Improving a minibinder against a DUF433 domain-containing protein

The target is a DUF433 domain-containing protein from a Chloroflexota bacterium, possibly a single domain of it. Its binding site is mostly helical, joining a patch of polar and aliphatic residues to a largely hydrophobic stretch near the C-terminus.

Target sequence: METITNEQLYSEIETIKREVRQLRETVTQYQVAPVVHPYIIRVEGVQGGEPITRNSYISVRTIVEQTRLGVTPDEFVKGHPPMALAEYYDALSYYHDHTDEMEKIIQGHRDALVEVIEISKRFAKPKA

Starting binder, 63 residues: QRRRRRRRRRELKLLIAEDLAYDILEFYRELKESGEFSDEELESIFMRFVQGLRQFLRRYFNF

In silico complex, binder last:
């Protein structure tokens, strides 16, 4: 036979509900996603919002394209103080996690050169 | 080794030219969309920037 009142039972239920809510909030706080690419940021108005290195403001695009041409990590970093190797390798890591985005950015710069040449040819034609 | 360094230098300049072209094109589009300039003024502004780009490229490429 229960020896508690209905009011005592509802009070205990409310206490348990509060404790469950509190535990749920604590678990949600601990489920924060890990920081990925800590050296790569985007700044509005800087290089069109492209991904750049945090401490040296070099675009991931520039690092990727020069690496493809055979510029070594040490050569690149030496030519771009205050960049450290950590930023350089974080940029390459970012590229491999975001290949579709980065290839679109790279292609956009290549397409721009072609478009500038095409427009300039139209403007160079004699006008009647 | 000397030949490889010369080719790499040319290709690095091409990357610079691509970035310059991107900036020229964005600026041209901004001016055009502003409505502040005539078609002739836009053409003159654009070709002034392109002249510099062509001189930069002409030494190393046939653009």
């Amino acid at each position: 036979m229960e020896t508690i009142t209905n009011e005592q039972l509802y009070s205990e239920i409310e206490t348990i509900k509060r404790e469950v809510r509190q535990l749920r909030e604590t678990v949600t706080q601990y489920q924060v996603a890990p920081v990925v690419h800590p050296y790569i940021i985007r700044v509005e108005g800087v290089q069109g919002g492209e991904p750049i290195t945090r401490n040296s403001y070099i675009s991931v695009r520039t690092i990727v394209e020069q690496t493809r041409l055979g510029v070594t990590p040490d050569e690149f970093v030496k030519g771009h103080p205050p960049m450290a190797l950590a930023e350089y390798y974080d940029a390459l890591s970012y590229y491999h996690d975001h290949t579709d985005e980065m290839e679109k950015i790279i292609q956009g710069h290549r397409d721009a050169l072609v478009e500038v040449i095409e427009i300039s040819k139209r403007f160079a034609k004699p006008k009647a | 080794q000397r030949r490889r360094r010369r080719r790499r230098r040319r290709e690095l300049k091409l990357l610079i030219a691509e970035d310059l072209a991107y900036d020229i094109l964005e600026f041209y589009r901004e001016l055009k969309e502003s409505g502040e300039f005539s078609d002739e003024e836009l053409e003159s502004i654009f070709m002034r920037f392109v002249q510099g780009l062509r001189q930069f490229l002409r030494r190393y490429f046939n653009f």

The binder's first helix runs past target Leu69, Ala112, Leu113 and Val116, with binder Arg8, Asp19 and Arg29 forming salt bridges to target Glu75, Arg61 and Glu115, respectively. Its second helix lies along target Val116, Ile119, Ser120 and Phe123. All structures and binding changes described here are a computer model's predictions rather than experimental observations. Every mutation is made in the binder, and each design is built on and compared with the best design so far.

1. With L15G+D19E, computed binding goes down sharply. Originally, binder Leu15 rests against target Glu65 and Leu69, while binder Asp19 pairs with target Arg61 and hydrogen-bonds to target His109. The mutant cannot be placed reliably, so its contacts are unknown. Glycine removes a side chain and tends to weaken helices, and glutamate may be too long for the polar contacts, so either could be responsible.

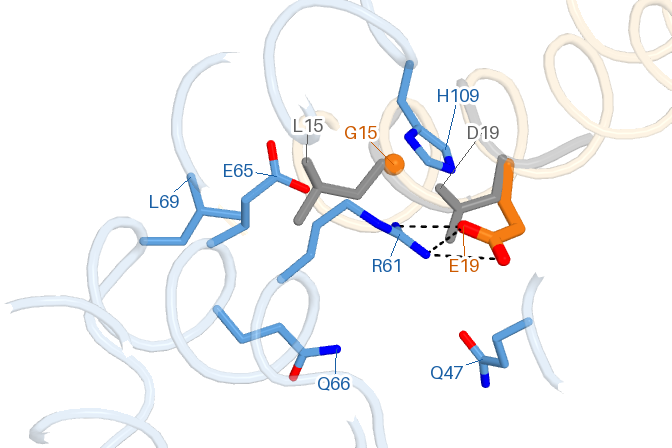
L15G+D19E near target Arg61, Glu65, Leu69 and His109, with old side chains in gray, new ones in orange and target residues in blue. Only one of the repeated predictions is pictured each time, with dashes for its possible hydrogen bonds; the description keeps to bonds found in a majority of the models.

2. R29E+F63M lowers computed binding. Reversing the charge at binder position 29 removes the salt bridge to target Glu115, and binder Met63 only grazes target Ile117, where phenylalanine made fuller contact. Binder Val50 also loses target Ser120. Any of these losses may contribute, and the starting design remains the best so far.

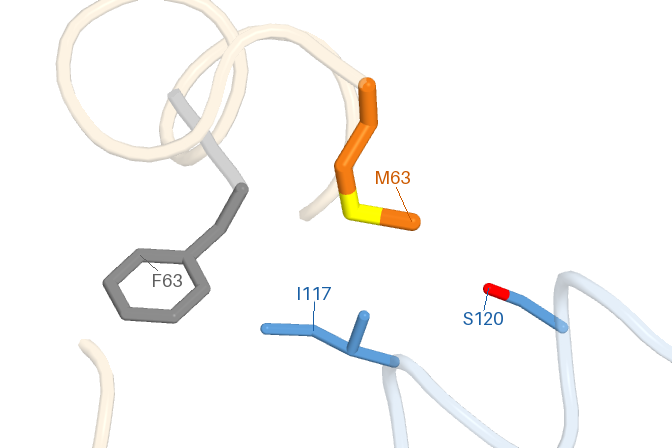
F63M beside target Ile117 and Ser120, with the old binder superimposed on the new pose.

3. With F46L+F61V, computed binding goes up. Binder Phe46 spans target Val116, Ile119, Ser120 and Phe123, whereas leucine keeps only Ile119, and binder Met47 also loses target Ser120. In exchange, binder Val50 and Leu53 reach target Val116, and binder Arg54 meets target Ser120. The smaller side chain may let more of the second helix settle against the target. Binder position 61 has no stable target contact before or after, though an indirect effect is possible. Both mutations are carried forward.

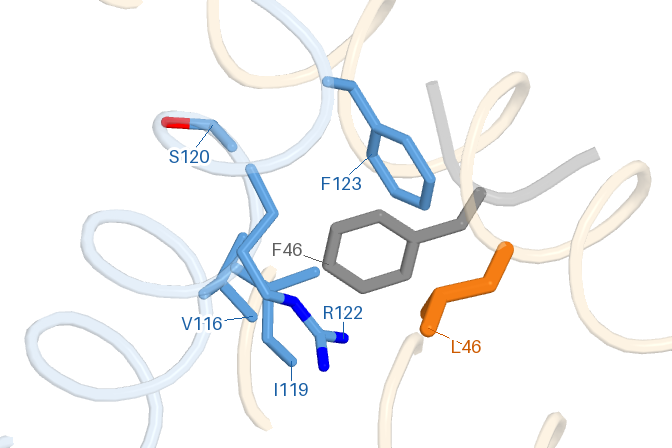
F46L among target Val116, Ile119, Ser120, Arg122 and Phe123.

4. L25R+F63M sends computed binding far down. Binder Leu25 covers target Ala112, Glu115 and Val116. Arginine keeps the alanine contact and forms a salt bridge with the glutamate, but gives up the valine. The new charge pair may be a poor trade for hydrophobic packing, although binder Met63 again makes only a faint contact with target Ile117 and may share the blame.

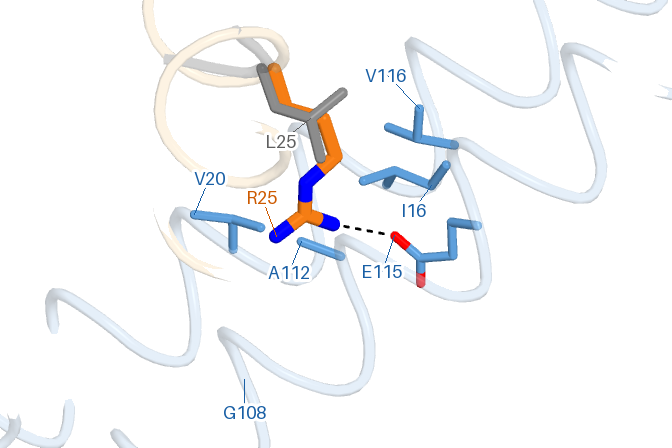
L25R near target Ala112, Glu115 and Val116, with the old binder overlaid on the new pose.

5. For R8W+A17Y, computed binding drops steeply. Binder Arg8 hydrogen-bonds to the backbone of target Gly70 and pairs with target Glu75; tryptophan loses both links and simply lies against target Leu69 and Val71. Binder Tyr17 touches target Leu113, as alanine did. Elsewhere, binder Leu12 loses target Val71 and binder Phe63 loses target Ile117. The missing polar links, the added bulk or both may be to blame.

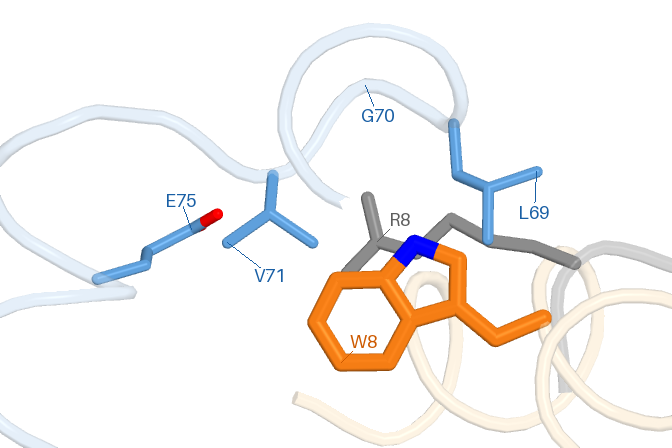
R8W beside target Leu69, Gly70, Val71 and Glu75.

6. E26R+R54M raises computed binding. Binder Arg26 reaches Gly48 in a target loop, whereas glutamate had no lasting partner. Binder Met54 keeps arginine's contact with target Ser120 and adds target Ile117, a plausible match for a flexible, nonpolar side chain. Either mutation could supply the gain, and both join F46L+F61V in the best design so far.

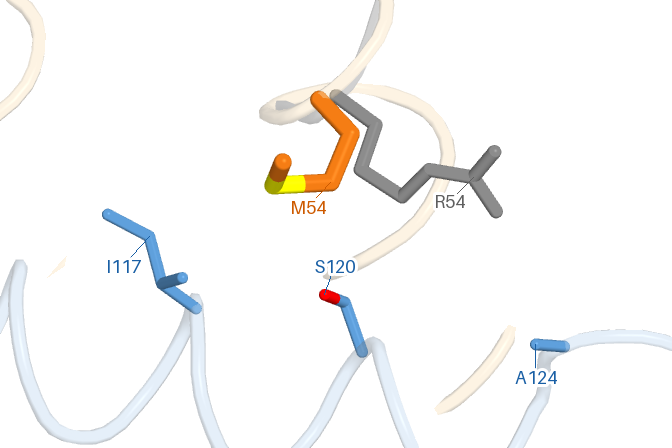
R54M with target Ile117, Ser120 and Ala124.

7. L12I+E43L leaves computed binding about the same. Binder Ile12 keeps target Gln66 but loses target Leu69 and Val71, the latter now touched by binder Arg8. Binder Leu43 stays against target Phe123 without glutamate's salt bridge to target Arg122, which suggests that this bridge is dispensable. Neither mutation is kept.

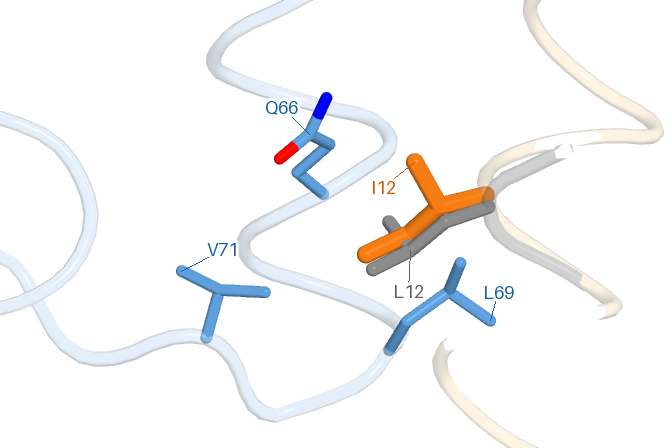
L12I next to target Gln66, Leu69 and Val71.

8. With E11Q+L12I, computed binding holds roughly steady. Binder Gln11 leans on target Leu69 just as glutamate did, a contact that needs no charge. Binder Ile12 again retains only target Gln66, while binder Arg8 picks up target Val71, perhaps offsetting the loss. The best design so far is unchanged.

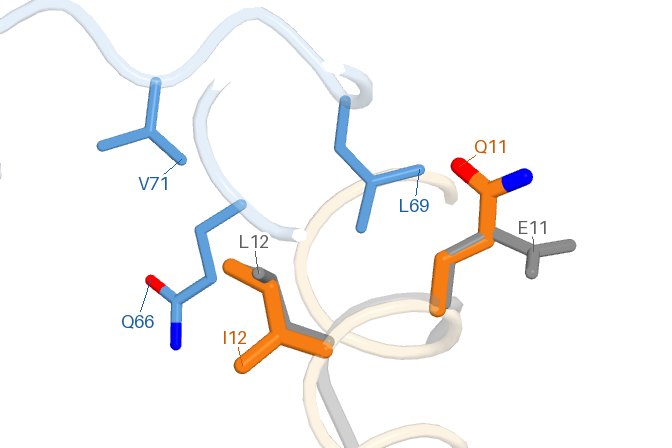
E11Q+L12I facing target Gln66, Leu69 and Val71.

9. E11Q+Q51R makes little difference to computed binding. Binder position 11 still touches target Leu69, and binder position 51 only brushes target Phe123, whether it is glutamine or arginine. The added positive charge finds no partner, and the pair is not retained.

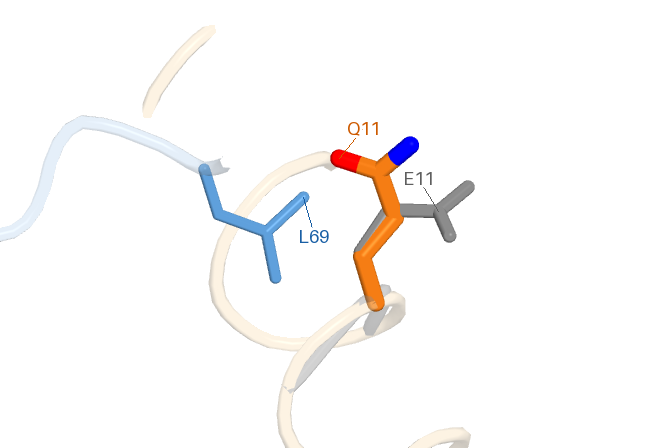
E11Q beside target Leu69.

10. For E11Q+M47E, computed binding is essentially unchanged. Binder Gln11 keeps target Leu69, and binder Glu47 lies against target Phe123 as methionine did. The carbon portion of glutamate may be enough for that contact. Neither mutation is carried forward.

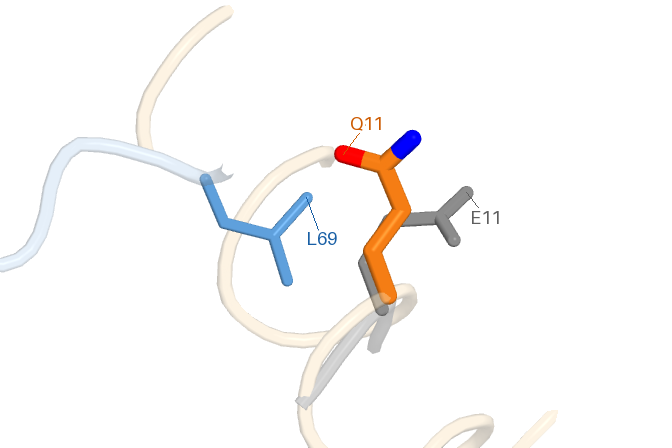
The E11Q site with target Leu69.

11. E18Q+R26Q keeps computed binding about level. Binder Gln18 preserves contacts with target His109, Arg110 and Leu113 while removing a negative charge close to target Glu65. Binder Gln26 no longer reaches target Gly48. Relief of repulsion might cancel the lost contact, or both effects might be small. The best design so far stands.

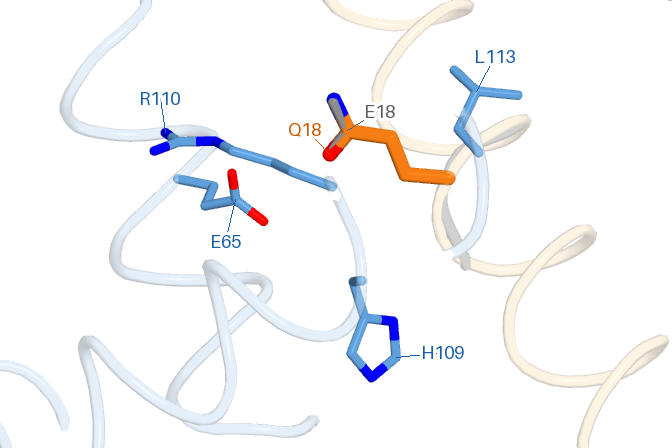
E18Q among target Glu65, His109, Arg110 and Leu113.

12. With R8I+M47F, computed binding hardly moves. Binder Ile8 touches target Val71 but cannot make arginine's polar links. Binder Arg4 takes over those links to target Gly70 and Glu75, and binder Arg7 hydrogen-bonds to the backbone of target Leu69, so neighboring arginines appear to compensate. Binder Leu12 loses target Val71, while binder Phe47 maintains the contact with target Phe123. The mutations are not kept.

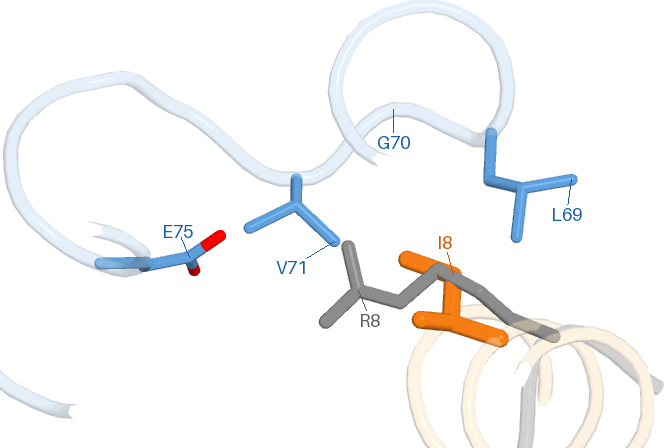
R8I near target Leu69, Gly70, Val71 and Glu75.

13. E18N+V50Y brings computed binding down by a wide margin. The shorter binder Asn18 loses target Leu113, as does binder Ala17. Binder Val50 sits among target Val116, Ile119, Ser120 and Phe123; tyrosine trades target Ile119 and Phe123 for target Ile117, and binder Met54 loses both its target contacts. The large ring may crowd the second helix out of position, though its effect cannot be separated from that of E18N. New contacts from binder Arg8 and Leu53 do not make up the difference.

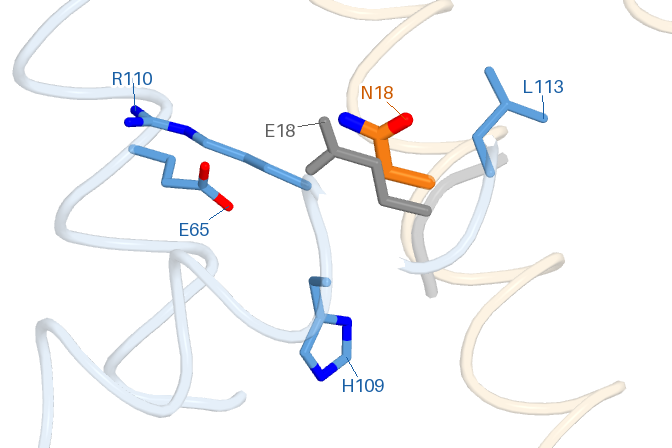
E18N with target Glu65, His109, Arg110 and Leu113.

14. With R26W+L46F, computed binding goes down. Binder Trp26 loses target Gly48. Binder Phe46 adds target Val116, binder Arg8 gains target Val71, and binder Arg29 pairs with target Glu115, but binder Ala17 and Met54 lose target Leu113 and Ile117, respectively. Together with design 3, this suggests that a ring at binder position 46 gains contact at other residues' expense, although neither design isolates it.

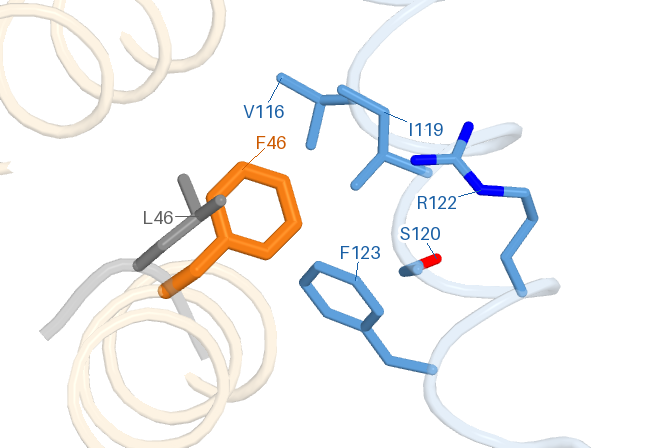
L46F against target Val116, Ile119, Ser120, Arg122 and Phe123.

15. R8L+L15Y causes a large fall in computed binding. Binder Leu8 touches target Leu69 and Val71 but loses the polar links to target Gly70 and Glu75, and no other arginine steps in. Binder Tyr15 hydrogen-bonds to target Arg61 and Thr62 yet leaves target Leu69, and binder Ala17 loses target Leu113. The new hydrogen bonds apparently do not repay these losses.

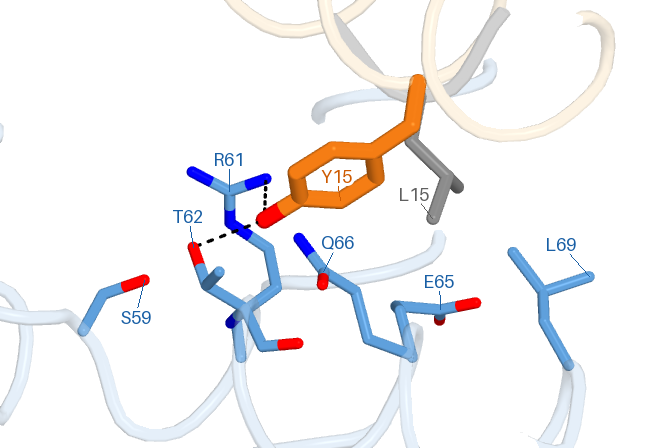
L15Y near target Arg61, Thr62, Glu65 and Leu69.

16. After E18M+L20M, computed binding stays much the same. Binder Met18 retains target His109, Arg110 and Leu113 without placing a like charge near target Glu65. Binder position 20 has no consistent target contact either way, and binder Ala17 loses target Leu113. As in design 11, a pair that removes the charge at binder position 18 brings no net gain, and it is not kept.

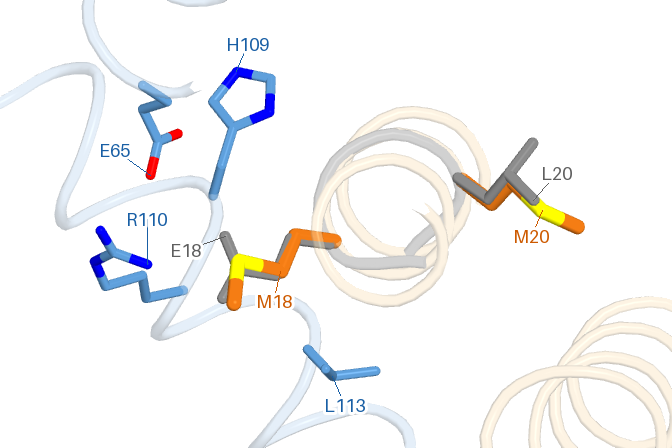
E18M+L20M with target Glu65, His109, Arg110 and Leu113.

The best design overall is design 6, which carries E26R+F46L+R54M+F61V. Its computed binding is far above that of the starting binder, and its interface is predicted with confidence.

Final sequence: QRRRRRRRRRELKLLIAEDLAYDILRFYRELKESGEFSDEELESILMRFVQGLMQFLRRYVNF

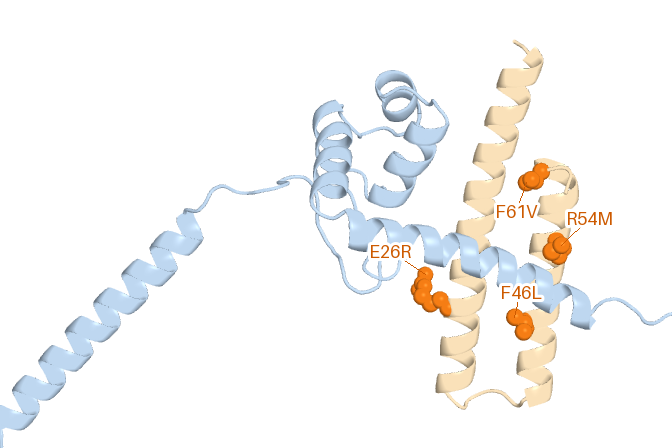
The final complex, with the target in pale blue, the binder in pale orange and side chains that differ from the start as orange spheres.

Against this target, the predictions favor medium-sized nonpolar side chains along the target surface from Ala112 to Phe123. Binder Leu25, Leu46, Val50 and Met54 fill this role, supported by binder Ala17, Ala21, Tyr22, Leu53, Leu57 and Phe63. At the other patch, they favor binder Leu15 against target Leu69, binder Asp19 paired with target Arg61, and an arginine able to reach target Gly70 and Glu75. Binder Arg26 adds a loop contact that may be optional. Binder positions 11, 12, 20, 43, 47 and 51 appear tolerant of the replacements tried, as does position 18 when its side chain still reaches target Leu113.

The predictions disfavor designs with aromatic rings at binder positions 8, 15, 17, 26, 46 or 50, and those carrying L15G+D19E, L25R+F63M or R29E+F63M. Because the mutations come in pairs, each single-position preference is an inference. Across the designs, keeping both helices seated on the target seems to matter more to computed binding than adding one salt bridge or hydrogen bond.